The target was an acetyltransferase with this sequence: MDINIRELHTLEEWTQSFEVMKALRTNLSLESYLSLRQVMTQEGYQLFGLYAEGELVSLAGIRLCTNLYNGRHVFIYDLVTSPHHRSHGYGERLLTSIHEYGREQGAVLVALESGVARKDAHRFYEERMGYTRRSYSFRKEI

The starting antibody Fv, its heavy and light chains each numbered sequentially, was: VH: QVQLVQSGAEVKKPGASVKVSCKAFGYTSTGFKIHWVRQAPGQGLEWVGWINIEDGKTNYAQKFQGRVTMTRDTSISTAYMELSRLRSDDTAVYYCARQSSILDYLPIWGQGTMVTVSS VL: DIQMTQSPSSVSASVGDRVTIACRASESISFYLNWYQQRPGKAPQLLIYAADNLQSGVPSRFSGSGSGTDFTLTINSLQPEDFATYYCQQSSKWSSTFGGGTKLEIK

Predicted structure:
């Protein structure tokens, strides 16, 4: 069992990660994914991949943030495991490593949003990973 | 707080072996690497190798291949580095350092162990 | 093993100066380059990871740049506590290598 977690930086690495990310962002095109890459990374977004036996199986997109209500924290924008590799604990393993990375970088908490219909994800965060529900997320198109 | 505490200074003769320990405190994860880095008096840092605490896998710098053995005891959260066939130019401070959980940098270092090899 | 060449080996500077330290890898290491500071008698301390990310608690006068084979550490407006030895470190593959170090001395 050979597990390797690393950050994806280059255009090629992001391109090769697209099919895994698309499992979460189902309406995402490759063109949109790659065109947003530079802006997102300039804003502090970091994309991490978990490789099992050399195959990319799980992704986490995060940002080290500071704001008035969370202080220094990790915000998780994207967490997804390839459908072909679910039930192996890869998402948990990747998320655990991100929690430790946050601590190394002075974060005092980790925060995320999950769609209201994603019941399996809610159980994973709350029951498996120890997250608590804190507030509602409101969005308006403008 | 995460901390690495190393065993005390050693004085050895040429041809002997030395085994330095590095005990980890305050860690909650098990999937991390401990690196060993040495520094001869007045000299720079020299990477010796790493051991993965979870599975015991090792990787050694080419210079030390065949003379160094790294082991661990997960029950007491301790890594070991043993260097054999000591020479006077092995005199150095030997540091252990923990690799980041997700990246390749070394955020936590032990205090160092002075190993002196003299006839 | 990947060779790391660090230059200069020493530099003499005054408080308030800007100093740039270079590190070159013998083959591409992408962004897998870290910088450490070591004060006399102390263990090294991480300053910068992944070429340009400041470790938590490191002052903003420190910055890193570069990718591939050529990297730099820049210290803007030197302070008395910055006089120390600086090392780059790569670990882009299964092994790791340190540069030879740069000693920053007060002029």
């Amino acid at each position: 069992m050979d597990i390797n977690i690393r950050e994806l930086h280059t255009l090629e690495e992001w391109t090769q990660s697209f099919e895994v990310m698309k499992a979460l962002r189902t309406n995402l095109s490759l063109e949109s994914y790659l065109s947003l890459r530079q802006v997102m990374t300039q804003e502090g977004y970091q994309l991490f991949g978990l490789y099992a036996e050399g195959e990319l199986v799980s992704l986490a997109g995060i940002r080290l943030c500071t704001n008035l209500y969370n202080g220094r924290h990790v915000f998780i924008y994207d967490l997804v495991t390839s459908p072909h590799h679910r039930s192996h604990g890869y998402g948990e393993r990747l998320l655990t490593s991100i929690h430790e990375y946050g601590r190394e970088q002075g974060a005092v908490l980790v925060a995320l949003e999950s769609g209201v219909a994603r019941k399996d994800a809610h159980r994973f965060y709350e029951e498996r990973m120890g997250y608590t529900r804190r507030s509602y997320s409101f969005r308006k198109e403008i | 707080q995460v901390q690495l505490v190393q065993s005390g200074a050693e004085v050895k003769k040429p041809g002997a072996s030395v085994k330095v320990s590095c005990k980890a405190f305050g860690y909650t994860s098990t999937g991390f690497k401990i690196h060993w880095v040495r520094q001869a008096p007045g000299q720079g840092l020299e990477w010796v190798g790493w051991i993965n605490i979870e599975d015991g896998k090792t990787n050694y710098a080419q210079k030390f291949q065949g003379r160094v053995t790294m082991t661990r005891d997960t029950s007491i959260s301790t890594a070991y580095m043993e260097l054999s066939r000591l020479r006077s130019d092995d005199t150095a401070v030997y540091y252990c350092a923990r690799q980041s959980s997700i990246l390749d940098y070394l955020p936590i270092w032990g205090q160092g162990t002075m190993v002196t090899v003299s006839s | 093993d990947i060779q790391m060449t660090q230059s200069p080996s020493s530099v003499s500077a005054s408080v308030g100066d800007r100093v740039t330290i270079a590190c070159r890898a013998s083959e591409s290491i992408s962004f897998y380059l870290n910088w450490y500071q070591q004060r006399p008698g102390k263990a090294p301390q991480l300053l910068i990871y992944a070429a340009d990310n400041l470790q938590s608690g490191v002052p903003s006068r420190f910055s890193g740049s570069g990718s591939g084979t050529d990297f730099t550490l820049t210290i803007n407006s030197l302070q008395p506590e910055d006089f120390a030895t600086y090392y780059c470190q790569q670990s882009s593959k299964w092994s790791s290598t340190f540069g030879g170090g740069t000693k920053l001395e007060i002029k």

All structures were generated by a model and all effects on binding were predicted from them, so nothing here was measured.

## Design 1: heavy L103N

Heavy L103N put a polar amide in place of a leucine in CDR-H3. The starting antibody had no reliable placement on the target, so the leucine's partners were unknown. The design ranked lower than its parent. It too lacked a settled position, leaving no contacts to explain the decline.

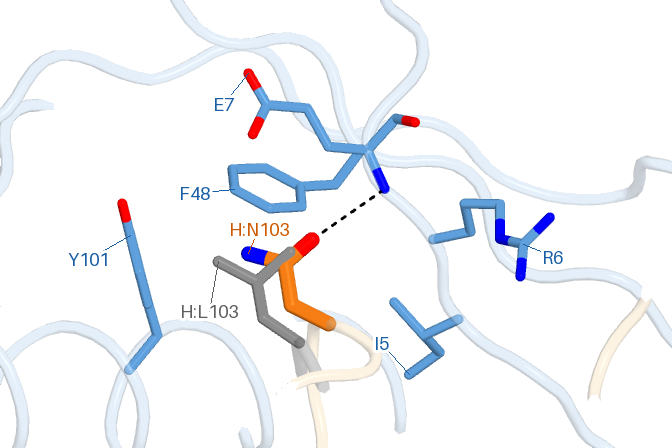
Heavy L103N, with the old side chain gray, the new one orange, and target Ile5, Arg6, Glu7, Phe48 and Tyr101 blue. Dashes in these pictures mark polar contacts in a single prediction; a bond that most other predictions lack is treated as absent in the text.

## Design 2: light Y32W

Light Y32W enlarged a CDR-L1 aromatic residue whose contacts were likewise undefined. Predicted binding was reduced, and the starting sequence remained the parent. The broader ring still left the model unsure where the antibody belonged.

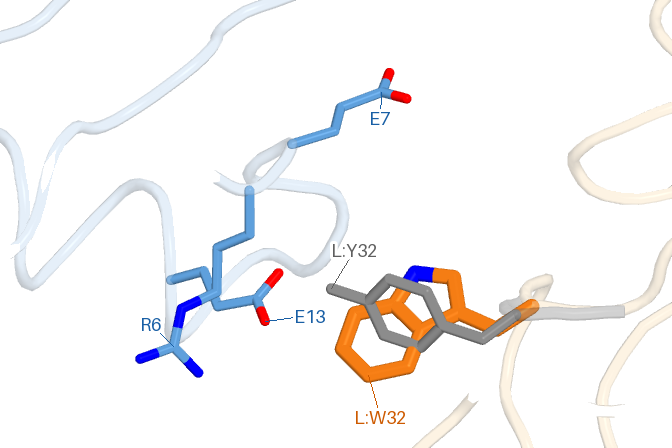
Light Y32W with target Arg6, Glu7 and Glu13.

## Design 3: heavy G31Y

In CDR-H1, heavy G31Y placed a phenol ring where a glycine had no assignable partner. The substitution was expected to help and was carried forward. The antibody now took up a defined position, with heavy Tyr31 against Arg93 and Thr96 on a target helix. The ring probably supplied a surface for the nonpolar portions of those side chains, and removing glycine may also have steadied the loop.

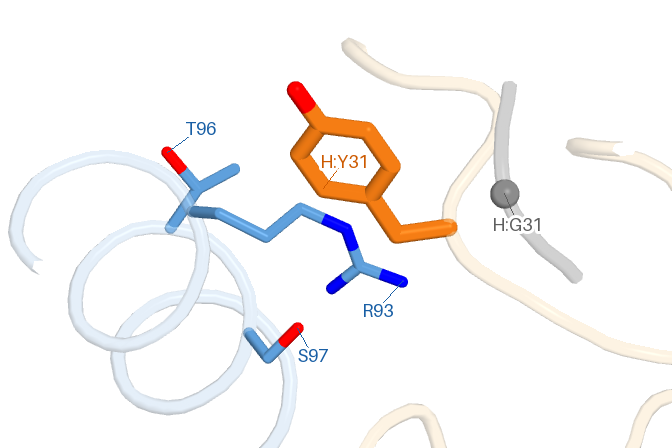
Heavy G31Y with target Arg93, Thr96 and Ser97.

## Design 4: light N53R

Light Asn53, in CDR-L2, had no consistent contact with the target, and N53R gave it a longer, positively charged side chain. Predicted binding was greatly improved, making this design the parent. Light Arg53 formed a salt bridge with Glu7 on a target strand. Arginine apparently had both the reach and the charge to engage a carboxylate that asparagine had left unused.

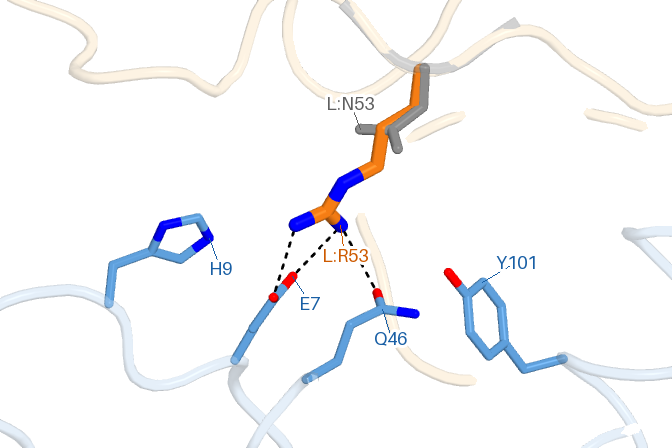
Light N53R with target Glu7, His9, Gln46 and Tyr101.

## Design 5: heavy S101L

Heavy S101L introduced a branched hydrocarbon into CDR-H3. The serine had rested against target Ser97 and Glu100, its backbone hydrogen-bonded to target Glu104. By the model, the design was less likely to bind, and it was set aside. Leucine kept the packing but lost the backbone bond. Its bulk was probably hard to accommodate so close to the helix.

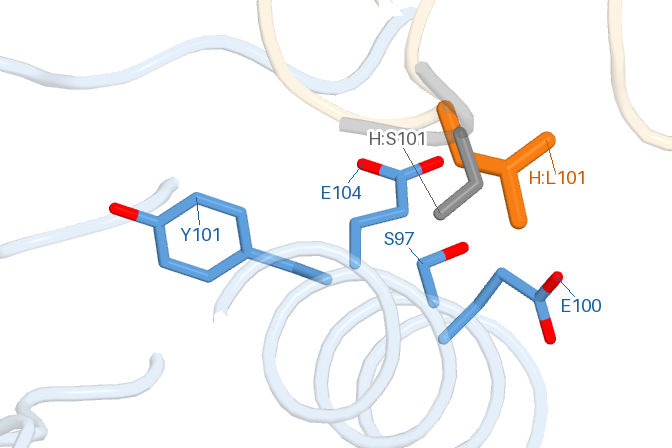
Heavy S101L with target Ser97, Glu100, Tyr101 and Glu104.

## Design 6: heavy Y105P

Heavy Y105P replaced a CDR-H3 tyrosine that lay against target Tyr101 and Glu104 and hydrogen-bonded to target Glu104 and Gln105. The design ranked far below the parent, and the antibody could no longer be placed reliably. Proline offers neither an aromatic face nor a hydroxyl, and it restricts the backbone; any of these differences could have contributed.

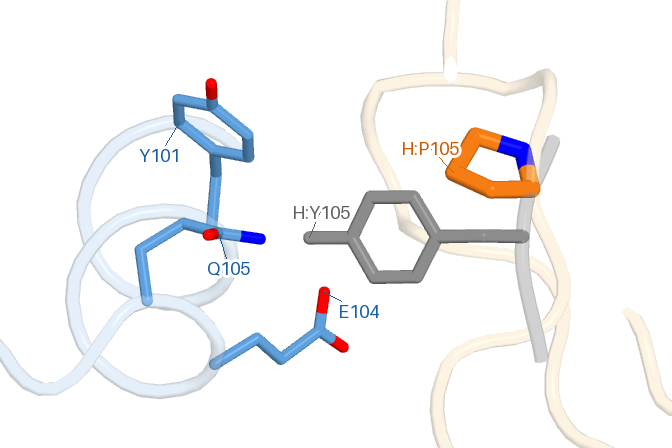
Heavy Y105P with target Tyr101, Glu104 and Gln105.

## Design 7: light R53Y

Light R53Y exchanged the arginine paired with target Glu7 for a neutral aromatic residue. This was expected to hurt, so arginine stayed. Tyrosine leaned on target Gln46, but the salt bridge was gone, suggesting that a large side chain alone could not match the charge pairing.

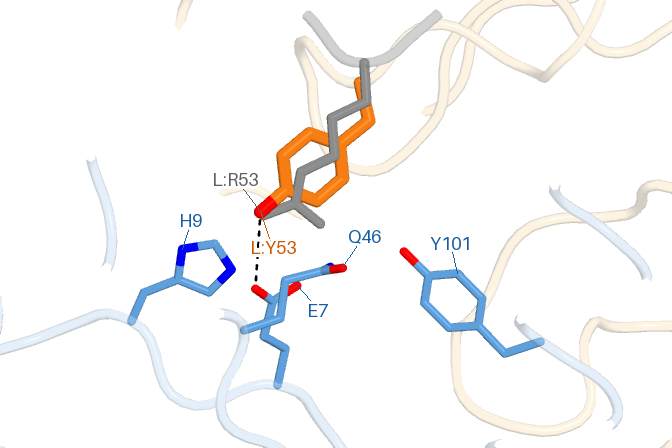
Light R53Y with target Glu7, His9, Gln46 and Tyr101.

## Design 8: heavy S29Y, D55W and I102V

Heavy S29Y, D55W and I102V were made together. Ser29 in CDR-H1 had grazed target Thr96, and Asp55 in CDR-H2 had no lasting partner. Ile102 in CDR-H3 had nestled among target Ile5, Phe48, Ser97, Ile98 and Tyr101. The combination ranked higher and became the parent.

Heavy Tyr29 made no steady contact, and heavy Trp55 only brushed target Met1 and Asp2. Heavy Val102 kept the isoleucine's partners except Ile98. Nearby, heavy Arg98 gained packing against target Glu100 and heavy Ser101 gained a hydrogen bond to the backbone of target Tyr101, while heavy Thr28 lost its bond to target Glu100. The smaller valine may have let CDR-H3 settle differently, but no substitution could be credited individually.

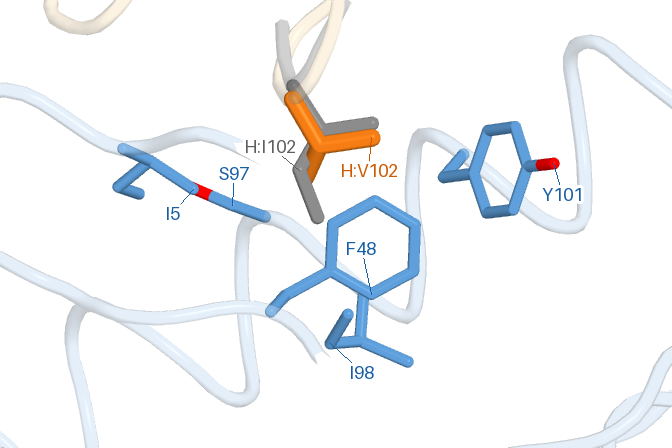
Heavy I102V with target Ile5, Phe48, Ser97, Ile98 and Tyr101.

## Design 9: light Y49W

Light Y49W altered a framework tyrosine that hydrogen-bonded to target Tyr101 and lay against both that residue and target Gln105. Predicted binding was reduced, and the parent was retained. Tryptophan preserved the packing without the hydrogen bond. Heavy Trp55 and Lys57 gained contacts near the target's N terminus, but heavy Arg98, Tyr105 and Pro107 lost packing along the helix. The larger ring seemed to disturb the fit well beyond its own site.

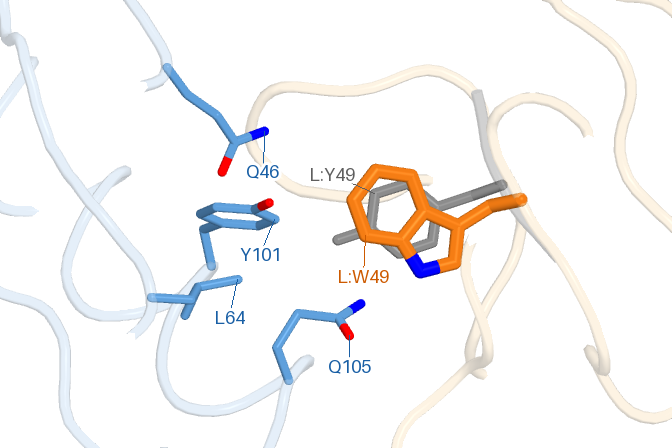
Light Y49W with target Gln46, Leu64, Tyr101 and Gln105.

## Design 10: heavy Y105F

Heavy Y105F removed only the hydroxyl from the tyrosine that met target Tyr101 and hydrogen-bonded to target Glu104 and Gln105. The model judged this design less likely to bind than the parent. Phenylalanine still touched target Tyr101, but the hydrogen bonds disappeared, implying that the polar tip contributed something the ring could not.

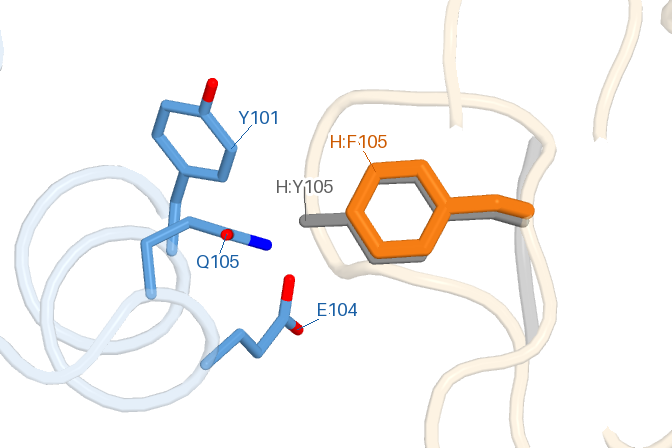
Heavy Y105F with target Tyr101, Glu104 and Gln105.

## Design 11: heavy S101P

Heavy S101P replaced a serine that by now hydrogen-bonded to the backbone of target Ser97 and Tyr101. It also touched target Ser97 and Glu100 and bonded through its own backbone to target Glu104. Predicted binding was essentially unchanged, and serine was kept. Proline retained the packing with none of the hydrogen bonds. Its rigidity may have offset their loss, or compactness may have mattered more here than bonding, which would also fit the leucine result.

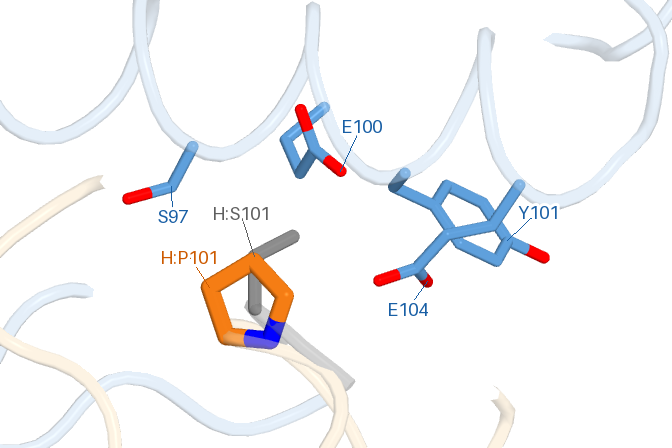
Heavy S101P with target Ser97, Glu100, Tyr101 and Glu104.

## Design 12: heavy R98K, light Y49F and R53K

This design combined heavy R98K with light Y49F and R53K. Heavy Arg98, in CDR-H3, had formed salt bridges with target Glu100 and Glu104, and light Tyr49 had engaged target Tyr101 and Gln105. Light Arg53 had paired with target Glu7 while hydrogen-bonding to target His9 and Gln46.

The design ranked far lower and was dropped. No dependable arrangement of the complex emerged, although every charge was conserved. Lysine lacks arginine's flat array of hydrogen-bond donors and phenylalanine lacks a hydroxyl, so lost polar geometry was a plausible cause, but the effects could not be separated.

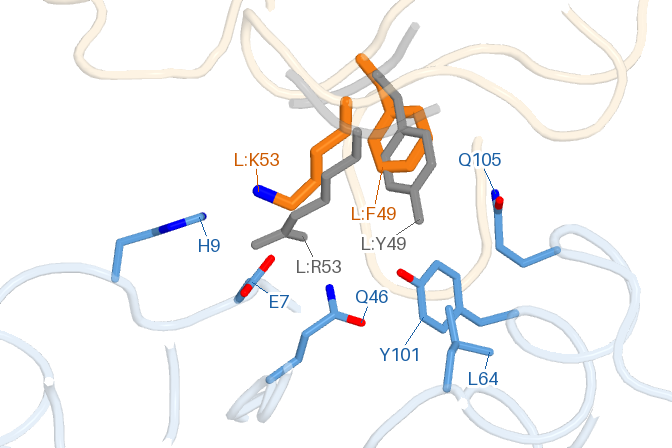
Light Y49F and R53K with target Glu7, His9, Gln46, Leu64, Tyr101 and Gln105.

## Design 13: heavy S100N

Heavy Ser100 in CDR-H3 hydrogen-bonded to target Glu104, and S100N exchanged its hydroxyl for an amide. The substitution was expected to hurt severely and was not kept. The antibody lost its defined position. Although asparagine can also donate hydrogen bonds, it may have been too large or wrongly oriented for the space beside the glutamate.

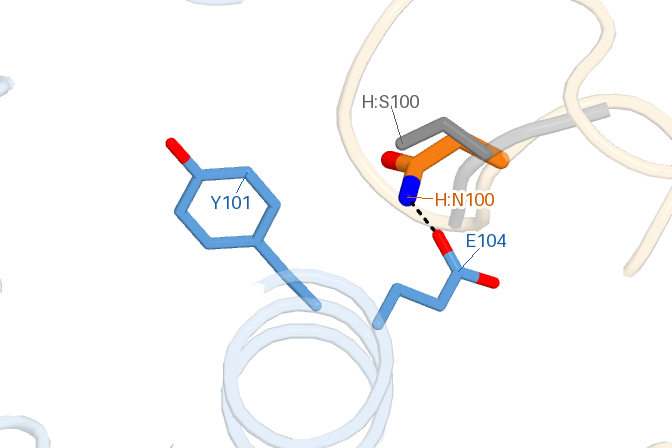
Heavy S100N with target Tyr101 and Glu104.

## Design 14: light S56L

Light S56L changed a CDR-L2 serine that rested on target Gln105 and bonded to it through the serine's backbone. The design ranked below the parent. Leucine lost that bond and only skimmed target Gln105 and Gly106. Light Tyr49 gained a hydrogen bond to target Gln105 but lost its packing with target Tyr101, and light Phe31 picked up target Glu7. A bulky nonpolar group probably fitted poorly at this polar end of the helix.

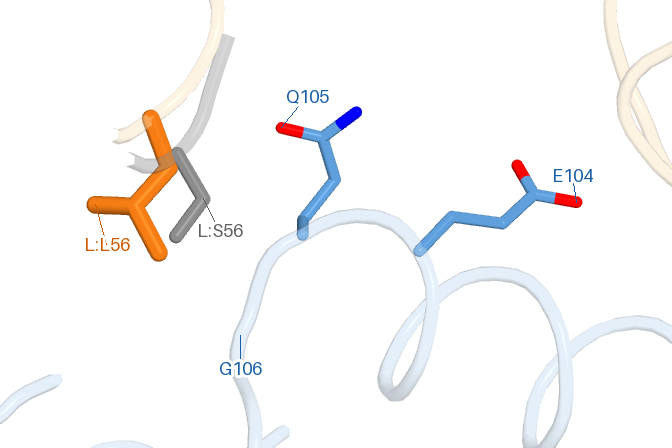
Light S56L with target Glu104, Gln105 and Gly106.

## Design 15: heavy Y27R, S101E and V102F

Heavy Y27R, S101E and V102F came together. Tyr27 in CDR-H1 had only a glancing contact with target Glu100, heavy Ser101 sat against the helix, and heavy Val102 met target Ile5, Phe48, Ser97 and Tyr101. Predicted binding was greatly reduced, and the parent stood. With no trustworthy structure, the cause was uncertain. The new glutamate may have been repelled by target Glu100 and Glu104, and phenylalanine may have overfilled the valine's site.

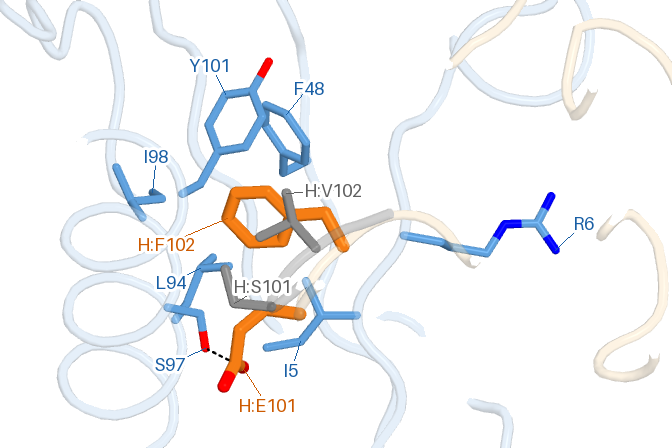
Heavy V102F and S101E with target residues including Ile5, Phe48, Ser97, Ile98 and Tyr101.

## Design 16: heavy F32Y and Y105P, light F31Y

Heavy F32Y and light F31Y added hydroxyls to rings in CDR-H1 and CDR-L1 that touched target Glu100 and His9, respectively. Alongside them, heavy Y105P removed the tyrosine that engaged target Tyr101, Glu104 and Gln105. By the model, the design was less likely to bind, and it was not adopted.

The antibody shifted on the target, and heavy Pro105 found no stable partner. Heavy Tyr32 hydrogen-bonded to target Glu100 and Glu104, and light Tyr31 reached target Thr10 as well as His9. Heavy Thr28, Lys33 and Glu54 also gained contacts, but heavy Arg98 lost its hold on target Glu100 and heavy Ser101 its packing with target Ser97. The new interactions may have partly cushioned the proline, though its earlier test had used a different parent.

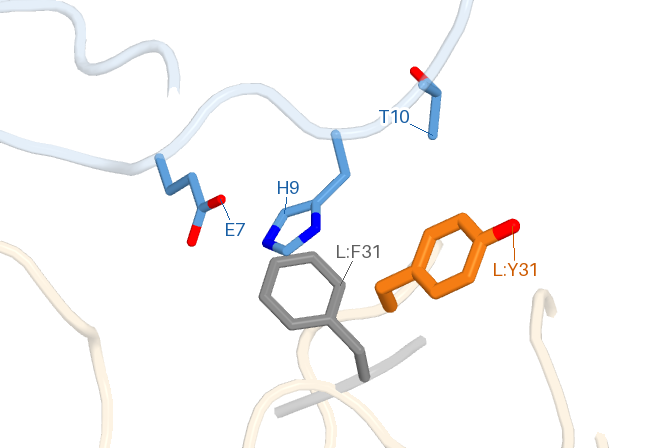
Light F31Y with target Glu7, His9 and Thr10.

## Design 17: heavy Y31E, Y105N and P107K

Heavy Y31E, Y105N and P107K replaced rings with polar or charged side chains. Heavy Tyr31 had lain against target Arg93 and Thr96, heavy Tyr105 had engaged target Tyr101, Glu104 and Gln105, and Pro107 in CDR-H3 had touched target Glu104. The design ranked far lower than the parent, and the model found no convincing position for it. Losing so much packing surface along the helix was a likely cause, though no single substitution could be blamed.

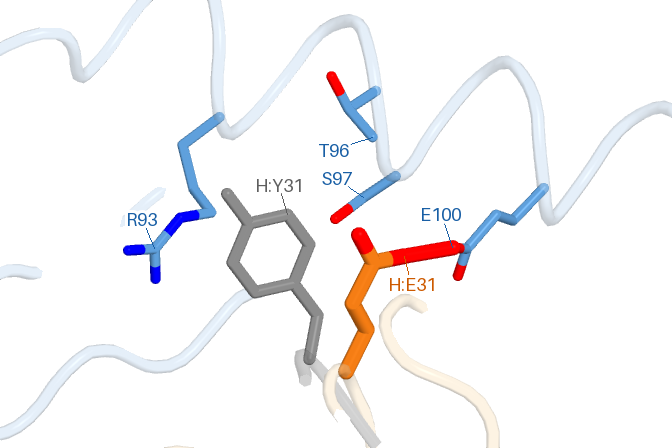
Heavy Y31E with target Arg93, Thr96, Ser97 and Glu100.

## What the predictions favored

Design 8 was the best overall. It carried heavy S29Y, G31Y, D55W and I102V with light N53R, and ranked far above the start, although its interface was modelled with only moderate confidence.

Its sequence was: VH: QVQLVQSGAEVKKPGASVKVSCKAFGYTYTYFKIHWVRQAPGQGLEWVGWINIEWGKTNYAQKFQGRVTMTRDTSISTAYMELSRLRSDDTAVYYCARQSSVLDYLPIWGQGTMVTVSS VL: DIQMTQSPSSVSASVGDRVTIACRASESISFYLNWYQQRPGKAPQLLIYAADRLQSGVPSRFSGSGSGTDFTLTINSLQPEDFATYYCQQSSKWSSTFGGGTKLEIK

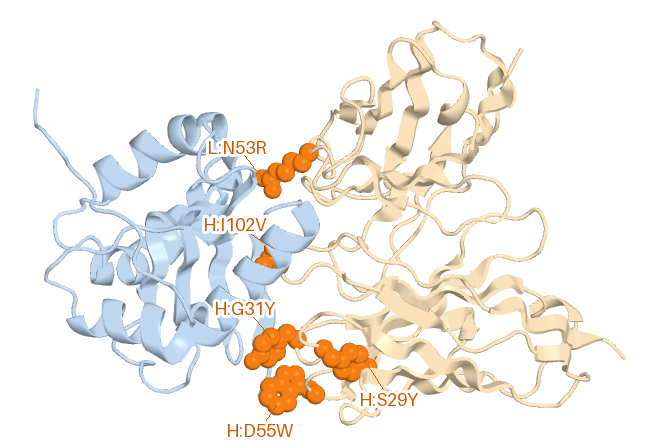
The whole final complex, with the target pale blue, the binder pale orange and the side chains that differ from the start as orange spheres.

The predicted interface centred on the target helix from Arg93 to Gln105. Its acidic Glu100 and Glu104 were met by arginine at heavy 98, a small hydroxyl at heavy 100 and a compact residue at heavy 101, either serine or proline. Aliphatic side chains at heavy 102 and 103 covered the hydrophobic patch around target Phe48 and Tyr101. The predictions favored tyrosine at heavy 31 for packing, and at heavy 105 and light 49 for packing combined with hydrogen bonding. They also favored arginine at light 53 opposite target Glu7, and serine at light 56 beside target Gln105.

The predictions argued against bulkier replacements for these close-fitting serines, against tryptophan at light 49, and against removing the hydroxyl of heavy Tyr105 or the charge of light Arg53. Even conservative substitutions were expected to be costly when made together at the polar anchors.